User: The target is an F5/8 type C domain-containing protein from Terriglobia: MAPAFLLPESTAREGGQGPEFRLDAHTRQPLLLTLGINRILEQESLEVSVWGSCDGKEWRPLVAFPPKSYCGKYHLTLDLARHSDVAMLRAQWTMSRWDQDRPQPLFGFYVYAEELQLHVAGAA

The starting nanobody is: EVQLVESGGGVVQPGGSLRLSCVASRIDYILHQVAWYRQTPGNQRDWLATIFLSGTTYYADSVKGRFTVSRDNAKNTVYLQMNSLRPEDTALYYCRDVVYDYWGQGTLVTVSS

Predicted structure:
Amino acid sequence: MAPAFLLPESTAREGGQGPEFRLDAHTRQPLLLTLGINRILEQESLEVSVWGSCDGKEWRPLVAFPPKSYCGKYHLTLDLARHSDVAMLRAQWTMSRWDQDRPQPLFGFYVYAEELQLHVAGAA
Amino acid sequence: EVQLVESGGGVVQPGGSLRLSCVASRIDYILHQVAWYRQTPGNQRDWLATIFLSGTTYYADSVKGRFTVSRDNAKNTVYLQMNSLRPEDTALYYCRDVVYDYWGQGTLVTVSS
Repeated sequence: MAPAFLLPESTAREGGQGPEFRLDAHTRQPLLLTLGINRILEQESLEVSVWGSCDGKEWRPLVAFPPKSYCGKYHLTLDLARHSDVAMLRAQWTMSRWDQDRPQPLFGFYVYAEELQLHVAGAA
Repeated sequence: EVQLVESGGGVVQPGGSLRLSCVASRIDYILHQVAWYRQTPGNQRDWLATIFLSGTTYYADSVKGRFTVSRDNAKNTVYLQMNSLRPEDTALYYCRDVVYDYWGQGTLVTVSS
């Protein structure tokens, strides 16, 4: 697959989900997933996961970033060979609120996906 | 090498309950995100539930309200509580650490009178 955003840069104050992203029919390489968080108000936590489906009707979580409370770029590998039934992906997120009376958090973030190039073939 | 180990399977009557446990084979390995699956003969494994390291849980529609996944991080153990069991829940149940793709060998649950 060509590198793409599963979730373009977005600002959110509550949990939600991104658009469906269809994988090409022959994507077999592991994906490198990048969660970029570039804006935070109210220092709570954001938990981002990437979900998969074969048909867009039944979805399951494939991998999740650990909860984040700081700006930064965070990486995970998703091995699509271990999810051979999956034809499409979707980012999904939740926010922890320790006290319902405090202002809602705000996170500015994106989720980017690209094929992980095996270091052995290209490292030299 | 890390393997997961399921336990708690057995024979139970319809309407009964069982609690499955999932641990790592090595004491120094911390479970990350764990998913439960089940498999009947001639079929692919069906996803049932996932619990993240944070404790956040998700369920397949077929088991919502009857099954509960939980974790005890002090014991490095993940549980699947299965209530209101039916004969169609008879299957081999697996846990999987999805981040590193470690599986267990499965524990058999039989629901029959």

Where does it sit?

Expert: With each chain numbered sequentially, the binder's CDR2 covers target strand residues E47, S49, W51 and P61. CDR1 meets target V63 and A64, and CDR3 reaches target R82, in a helix. All structures and outcomes here are predictions, untested by experiment. Each variant is compared with the template, the best design so far.

User: What do the binder edits Y to F at position 58 and D to L at position 101 do?

Expert: They are expected to reduce affinity. In the template, Y58 rests on target W51 and P61, and D101 forms a salt bridge with target R82. Leucine cannot pair with that charge, but the variant has no reliable pose to confirm the cause.

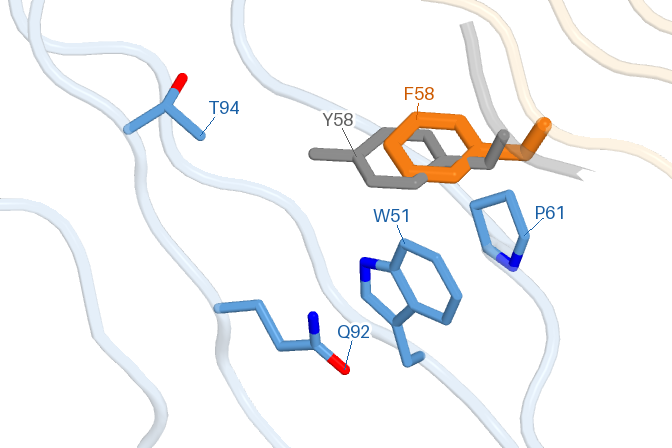
Y to F at position 58 near target W51 and P61, with old side chains gray, new ones orange and target residues blue. Throughout, dashed lines are the polar contacts of just the one model drawn; a bond that most other predictions lack is treated as absent in the text.

User: And S to R at position 54, Y to A at 58 and D to Q at 101?

Expert: This underperforms in silico, with no dependable placement. It removes the serine that hydrogen-bonds to target E47, the ring against target W51 and the charge facing target R82.

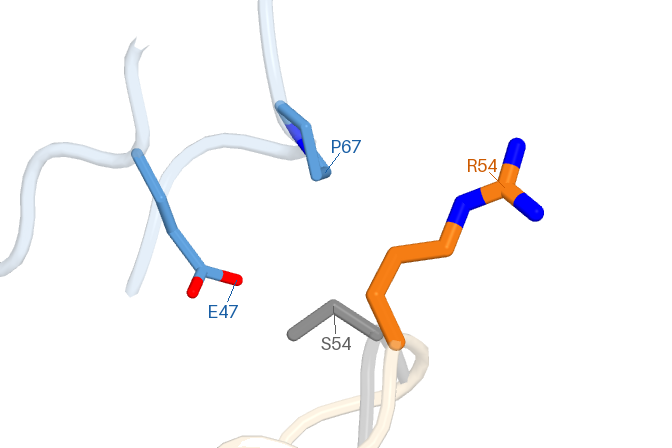
S to R at position 54, overlaid on the template's pose, near target E47 and P67.

User: What about S to T at position 54 with D to N at 101?

Expert: The modelled interface deteriorates and the pose becomes uncertain. Both edits are conservative, but threonine adds a methyl near target E47 and P67, and asparagine cannot form the salt bridge.

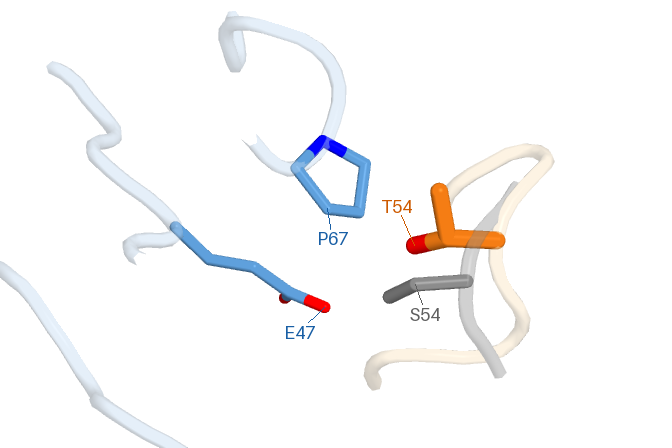
S to T at position 54 beside target E47 and P67.

User: T to V at position 50, F to I at 52 and T to V at 56?

Expert: These CDR2 edits are expected to hurt, and no clear pose emerges. Binder T50 touches target P61, F52 spreads over target E47, S49, P61 and A64, and T56 hydrogen-bonds to E47. Aliphatic replacements offer neither a flat ring nor a hydroxyl.

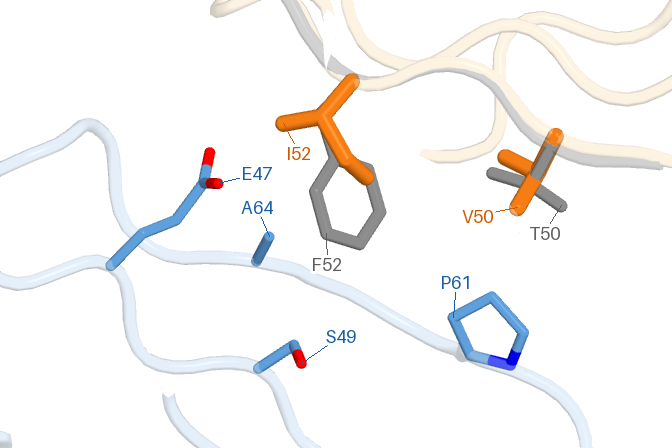
F to I at position 52 and T to V at 50, overlaid on the template's pose, near target E47, S49 and P61.

User: How does S to R at position 54 fare with R to T at 96?

Expert: It underperforms in silico, without a trustworthy pose. Arginine could in principle replace serine's bond to target E47, but threonine is probably too short to reach target R82's backbone as binder R96 does.

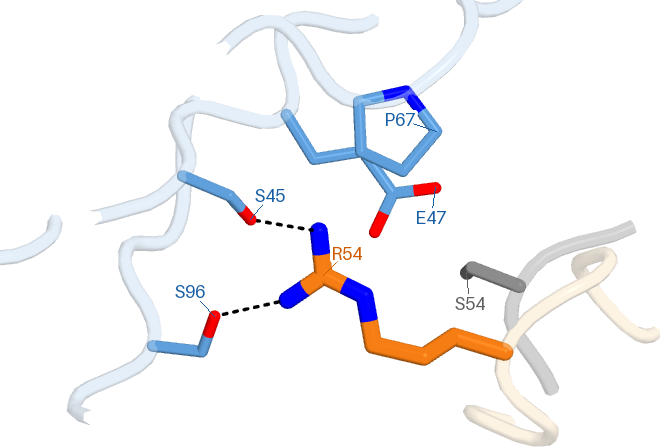
S to R at position 54 near target E47 and P67.

User: Q to Y at position 33 and T to P at 50?

Expert: The pair is expected to reduce affinity, and its placement is unresolved. Binder Q33 touches target V63 and hydrogen-bonds to target A64's backbone. Tyrosine may fit poorly there, or proline may distort the binder strand facing target P61.

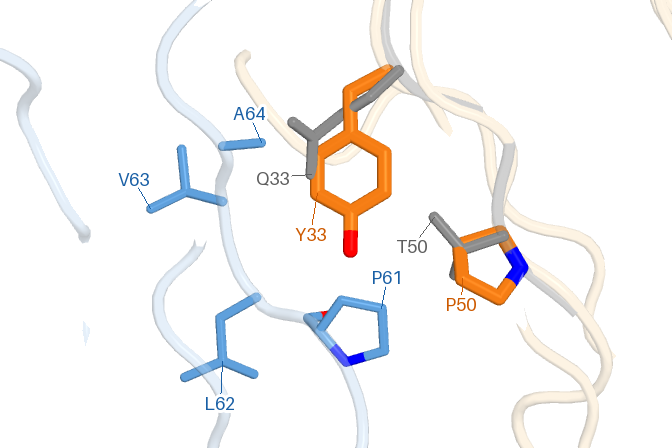
Q to Y at position 33 and T to P at 50, overlaid on the template's pose, near target P61, V63 and A64.

User: Suppose F to R at position 52 accompanies D to T at 101.

Expert: The modelled interface deteriorates, leaving no credible pose. The ring covering the target strands becomes a flexible charge, and target R82 loses its acidic partner. Either could be responsible.

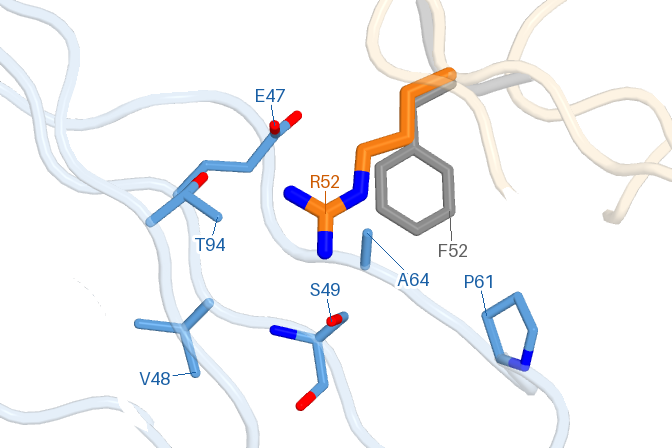
F to R at position 52, overlaid on the template's pose, near target E47, S49 and P61.

User: Q to R at position 33 and Y to V at 58?

Expert: They are expected to hurt, and the binder cannot be placed reliably. Arginine is longer than the glutamine beside target V63, while valine offers target W51 and P61 less surface than tyrosine.

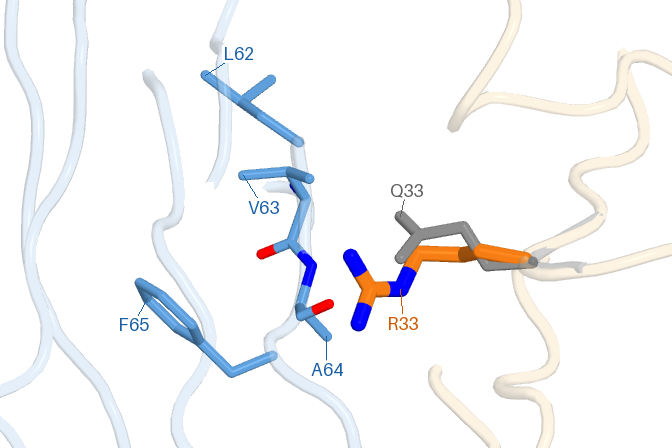
Q to R at position 33, overlaid on the template's pose, near target V63 and A64.

User: What if Y to V at position 58 comes with D to W at 101?

Expert: That underperforms in silico, with an uncertain pose. Tryptophan can stack against arginine, but nothing suggests this compensates for losing the salt bridge to target R82 and the ring on target W51.

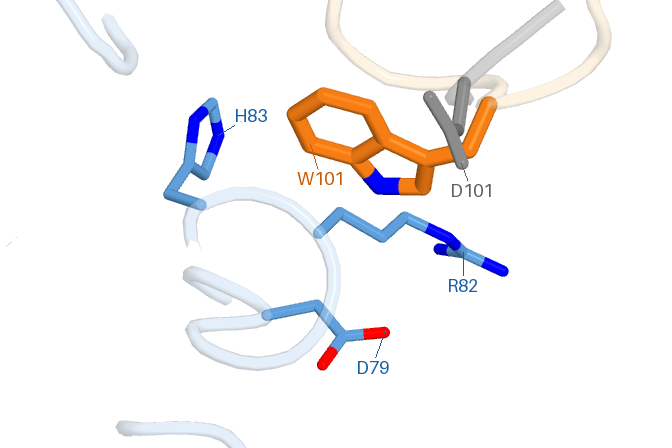
D to W at position 101 near target D79, R82 and H83.

User: Q to W at position 33, T to W at 50 and R to D at 96?

Expert: These are expected to reduce affinity, and no convincing pose appears. The tryptophans may crowd target P61 and V63, and aspartate cannot donate arginine's hydrogen bond to target R82's backbone.

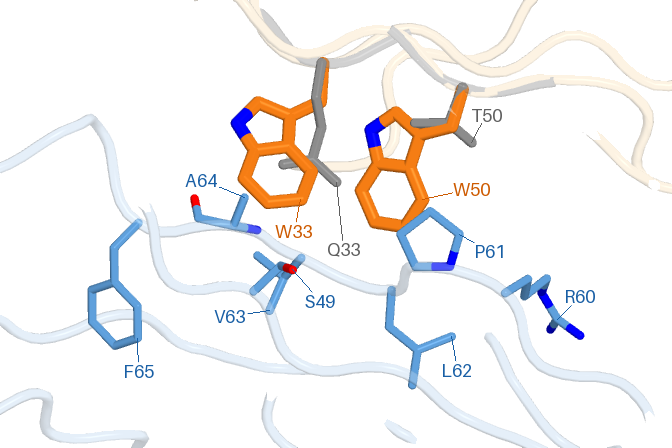
Q to W at position 33 and T to W at 50, overlaid on the template's pose, near target P61, V63 and A64.

User: H to L at position 32 and F to Y at 52?

Expert: The modelled interface improves greatly, making this the template. Binder H32 had no stable contact, whereas L32 meets target P67, a suitable nonpolar partner. Y52 leaves target P61 and A64, lies against target E47 and T94, and hydrogen-bonds to target S49 and W51.

The pose shifts: binder W47 and T50 reach target W51, and binder L53's backbone bonds to target E47. Binder Q33 releases target V63 and A64, and T50 leaves target P61. Neither edit can be credited alone.

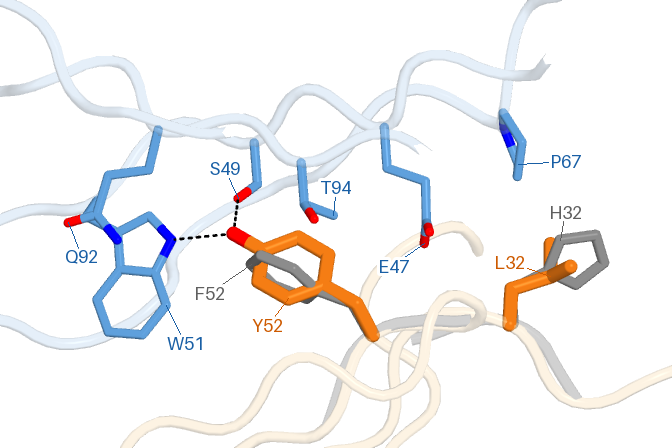
F to Y at position 52 and H to L at 32, with the old binder overlaid on the new pose, near target S49, W51 and P67.

User: Y to W at position 52 and V to S at 99?

Expert: They are expected to hurt. W52 touches target S49 and W51 but loses tyrosine's hydrogen bonds and its contacts with target E47 and T94. In CDR3, S99 keeps target P66 but loses F65. New contacts from binder Q33 and S54 apparently do not compensate.

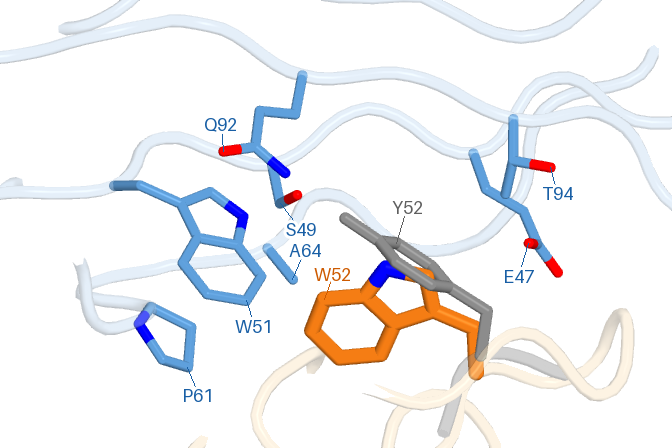
Y to W at position 52 near target S49, W51 and T94.

User: Q to A at position 33, Y to F at 52 and L to R at 53?

Expert: This outperforms in silico and becomes the template. A33 gives up glutamine's hydrogen bond to target S49. F52 covers target E47, S49, W51 and T94, so tyrosine's hydroxyl appears dispensable here. R53 keeps leucine's backbone bond to target E47, with no salt bridge seen. The contacts do not explain the gain.

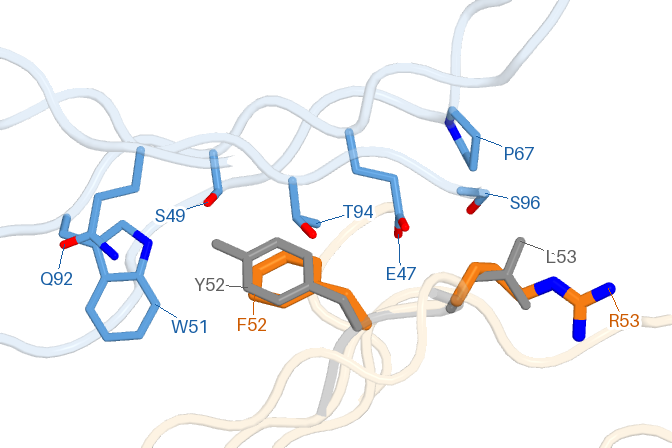
Y to F at position 52 and L to R at 53 near target E47, S49, W51 and T94.

User: V to T at position 99 and D to G at 101?

Expert: The modelled interface deteriorates. Binder V99 lies on target A64, F65 and P66. Threonine gains a bond to A64's backbone but loses F65. Glycine abandons the salt bridge to target R82, and binder R96 loses its bond to target L62's backbone. These losses seem to outweigh small gains elsewhere.

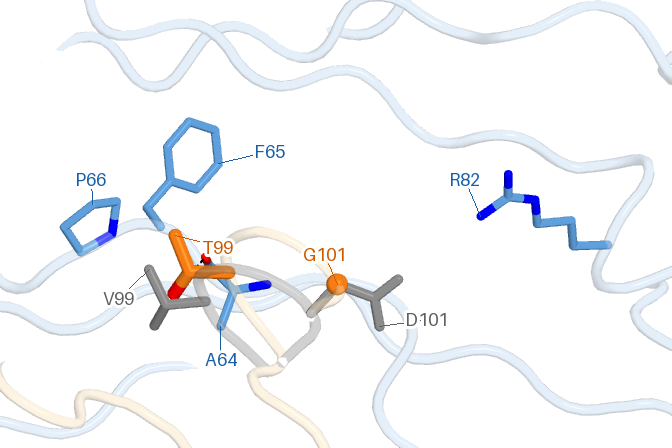
V to T at position 99 and D to G at 101 near target A64, F65, P66 and R82.

User: R to S at position 96 and V to I at 99?

Expert: They are expected to reduce affinity sharply, and no reliable pose remains. Serine probably cannot reach target L62's backbone as arginine does, and isoleucine may fit less well than valine against target A64, F65 and P66.

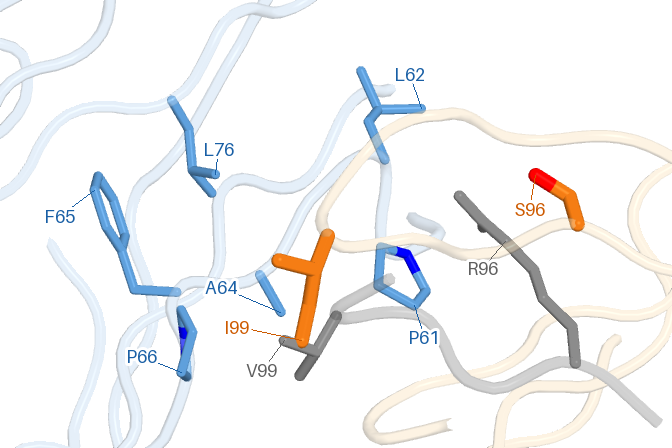
V to I at position 99 and R to S at 96 near target L62, F65 and P66.

User: F to W at position 52, S to A at 54 and V to S at 99?

Expert: This underperforms in silico by a wide margin. W52 loses contact with target E47. A54 keeps its backbone bond to E47 but loses serine's hydrogen bond and packing with target T94. S99 retains only target P66. Together, these suggest a looser fit in both CDR2 and CDR3.

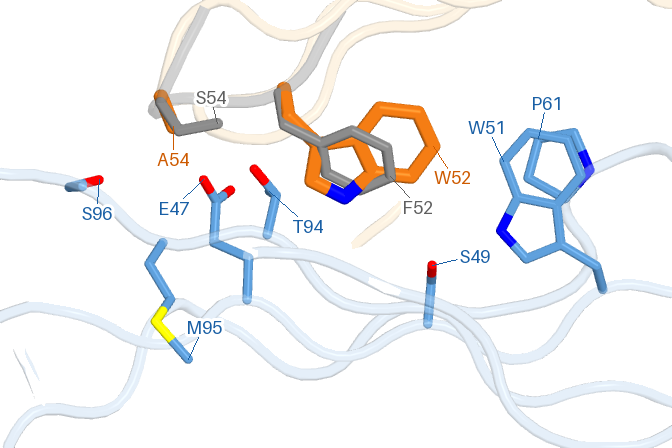
F to W at position 52 and S to A at 54 near target E47, W51 and T94.

User: Which design is best overall?

Expert: The one with H to L at position 32, Q to A at 33 and L to R at 53, with F52 restored. It far outperforms the start in silico, with a confidently modelled interface: EVQLVESGGGVVQPGGSLRLSCVASRIDYILLAVAWYRQTPGNQRDWLATIFRSGTTYYADSVKGRFTVSRDNAKNTVYLQMNSLRPEDTALYYCRDVVYDYWGQGTLVTVSS

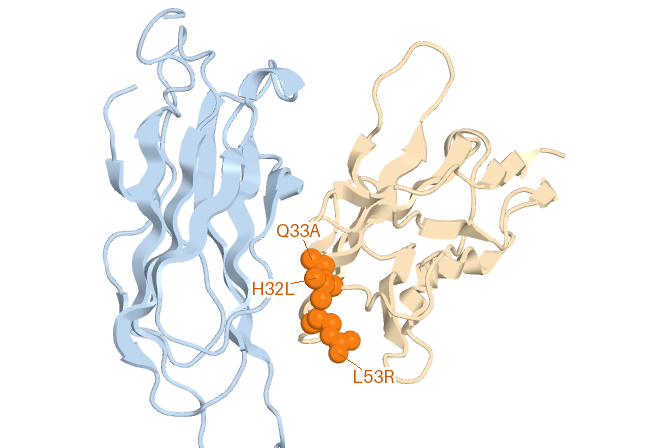
The final complex, target pale blue and binder pale orange, with side chains differing from the start as orange spheres.

User: What does this target want from a binder?

Expert: The predictions favor phenylalanine or tyrosine at binder position 52, over target E47, S49, W51 and T94, with binder W47 and Y58 also against W51. Small hydroxyl side chains at binder 54 and 56 bond to target T94, while the binder backbone at 53 and 54 holds target E47.

Nonpolar binder residues L32, V98 and V99 cover the target stretch from V63 to P67. Binder R96 supplies a long donor for target L62's backbone, and D101 an acid for target R82.

The predictions disfavor bulky replacements at binder 33, tryptophan or nonaromatic residues at 52, and replacing R96, V99 or D101. These edits always come in combinations, so each individual preference is an inference.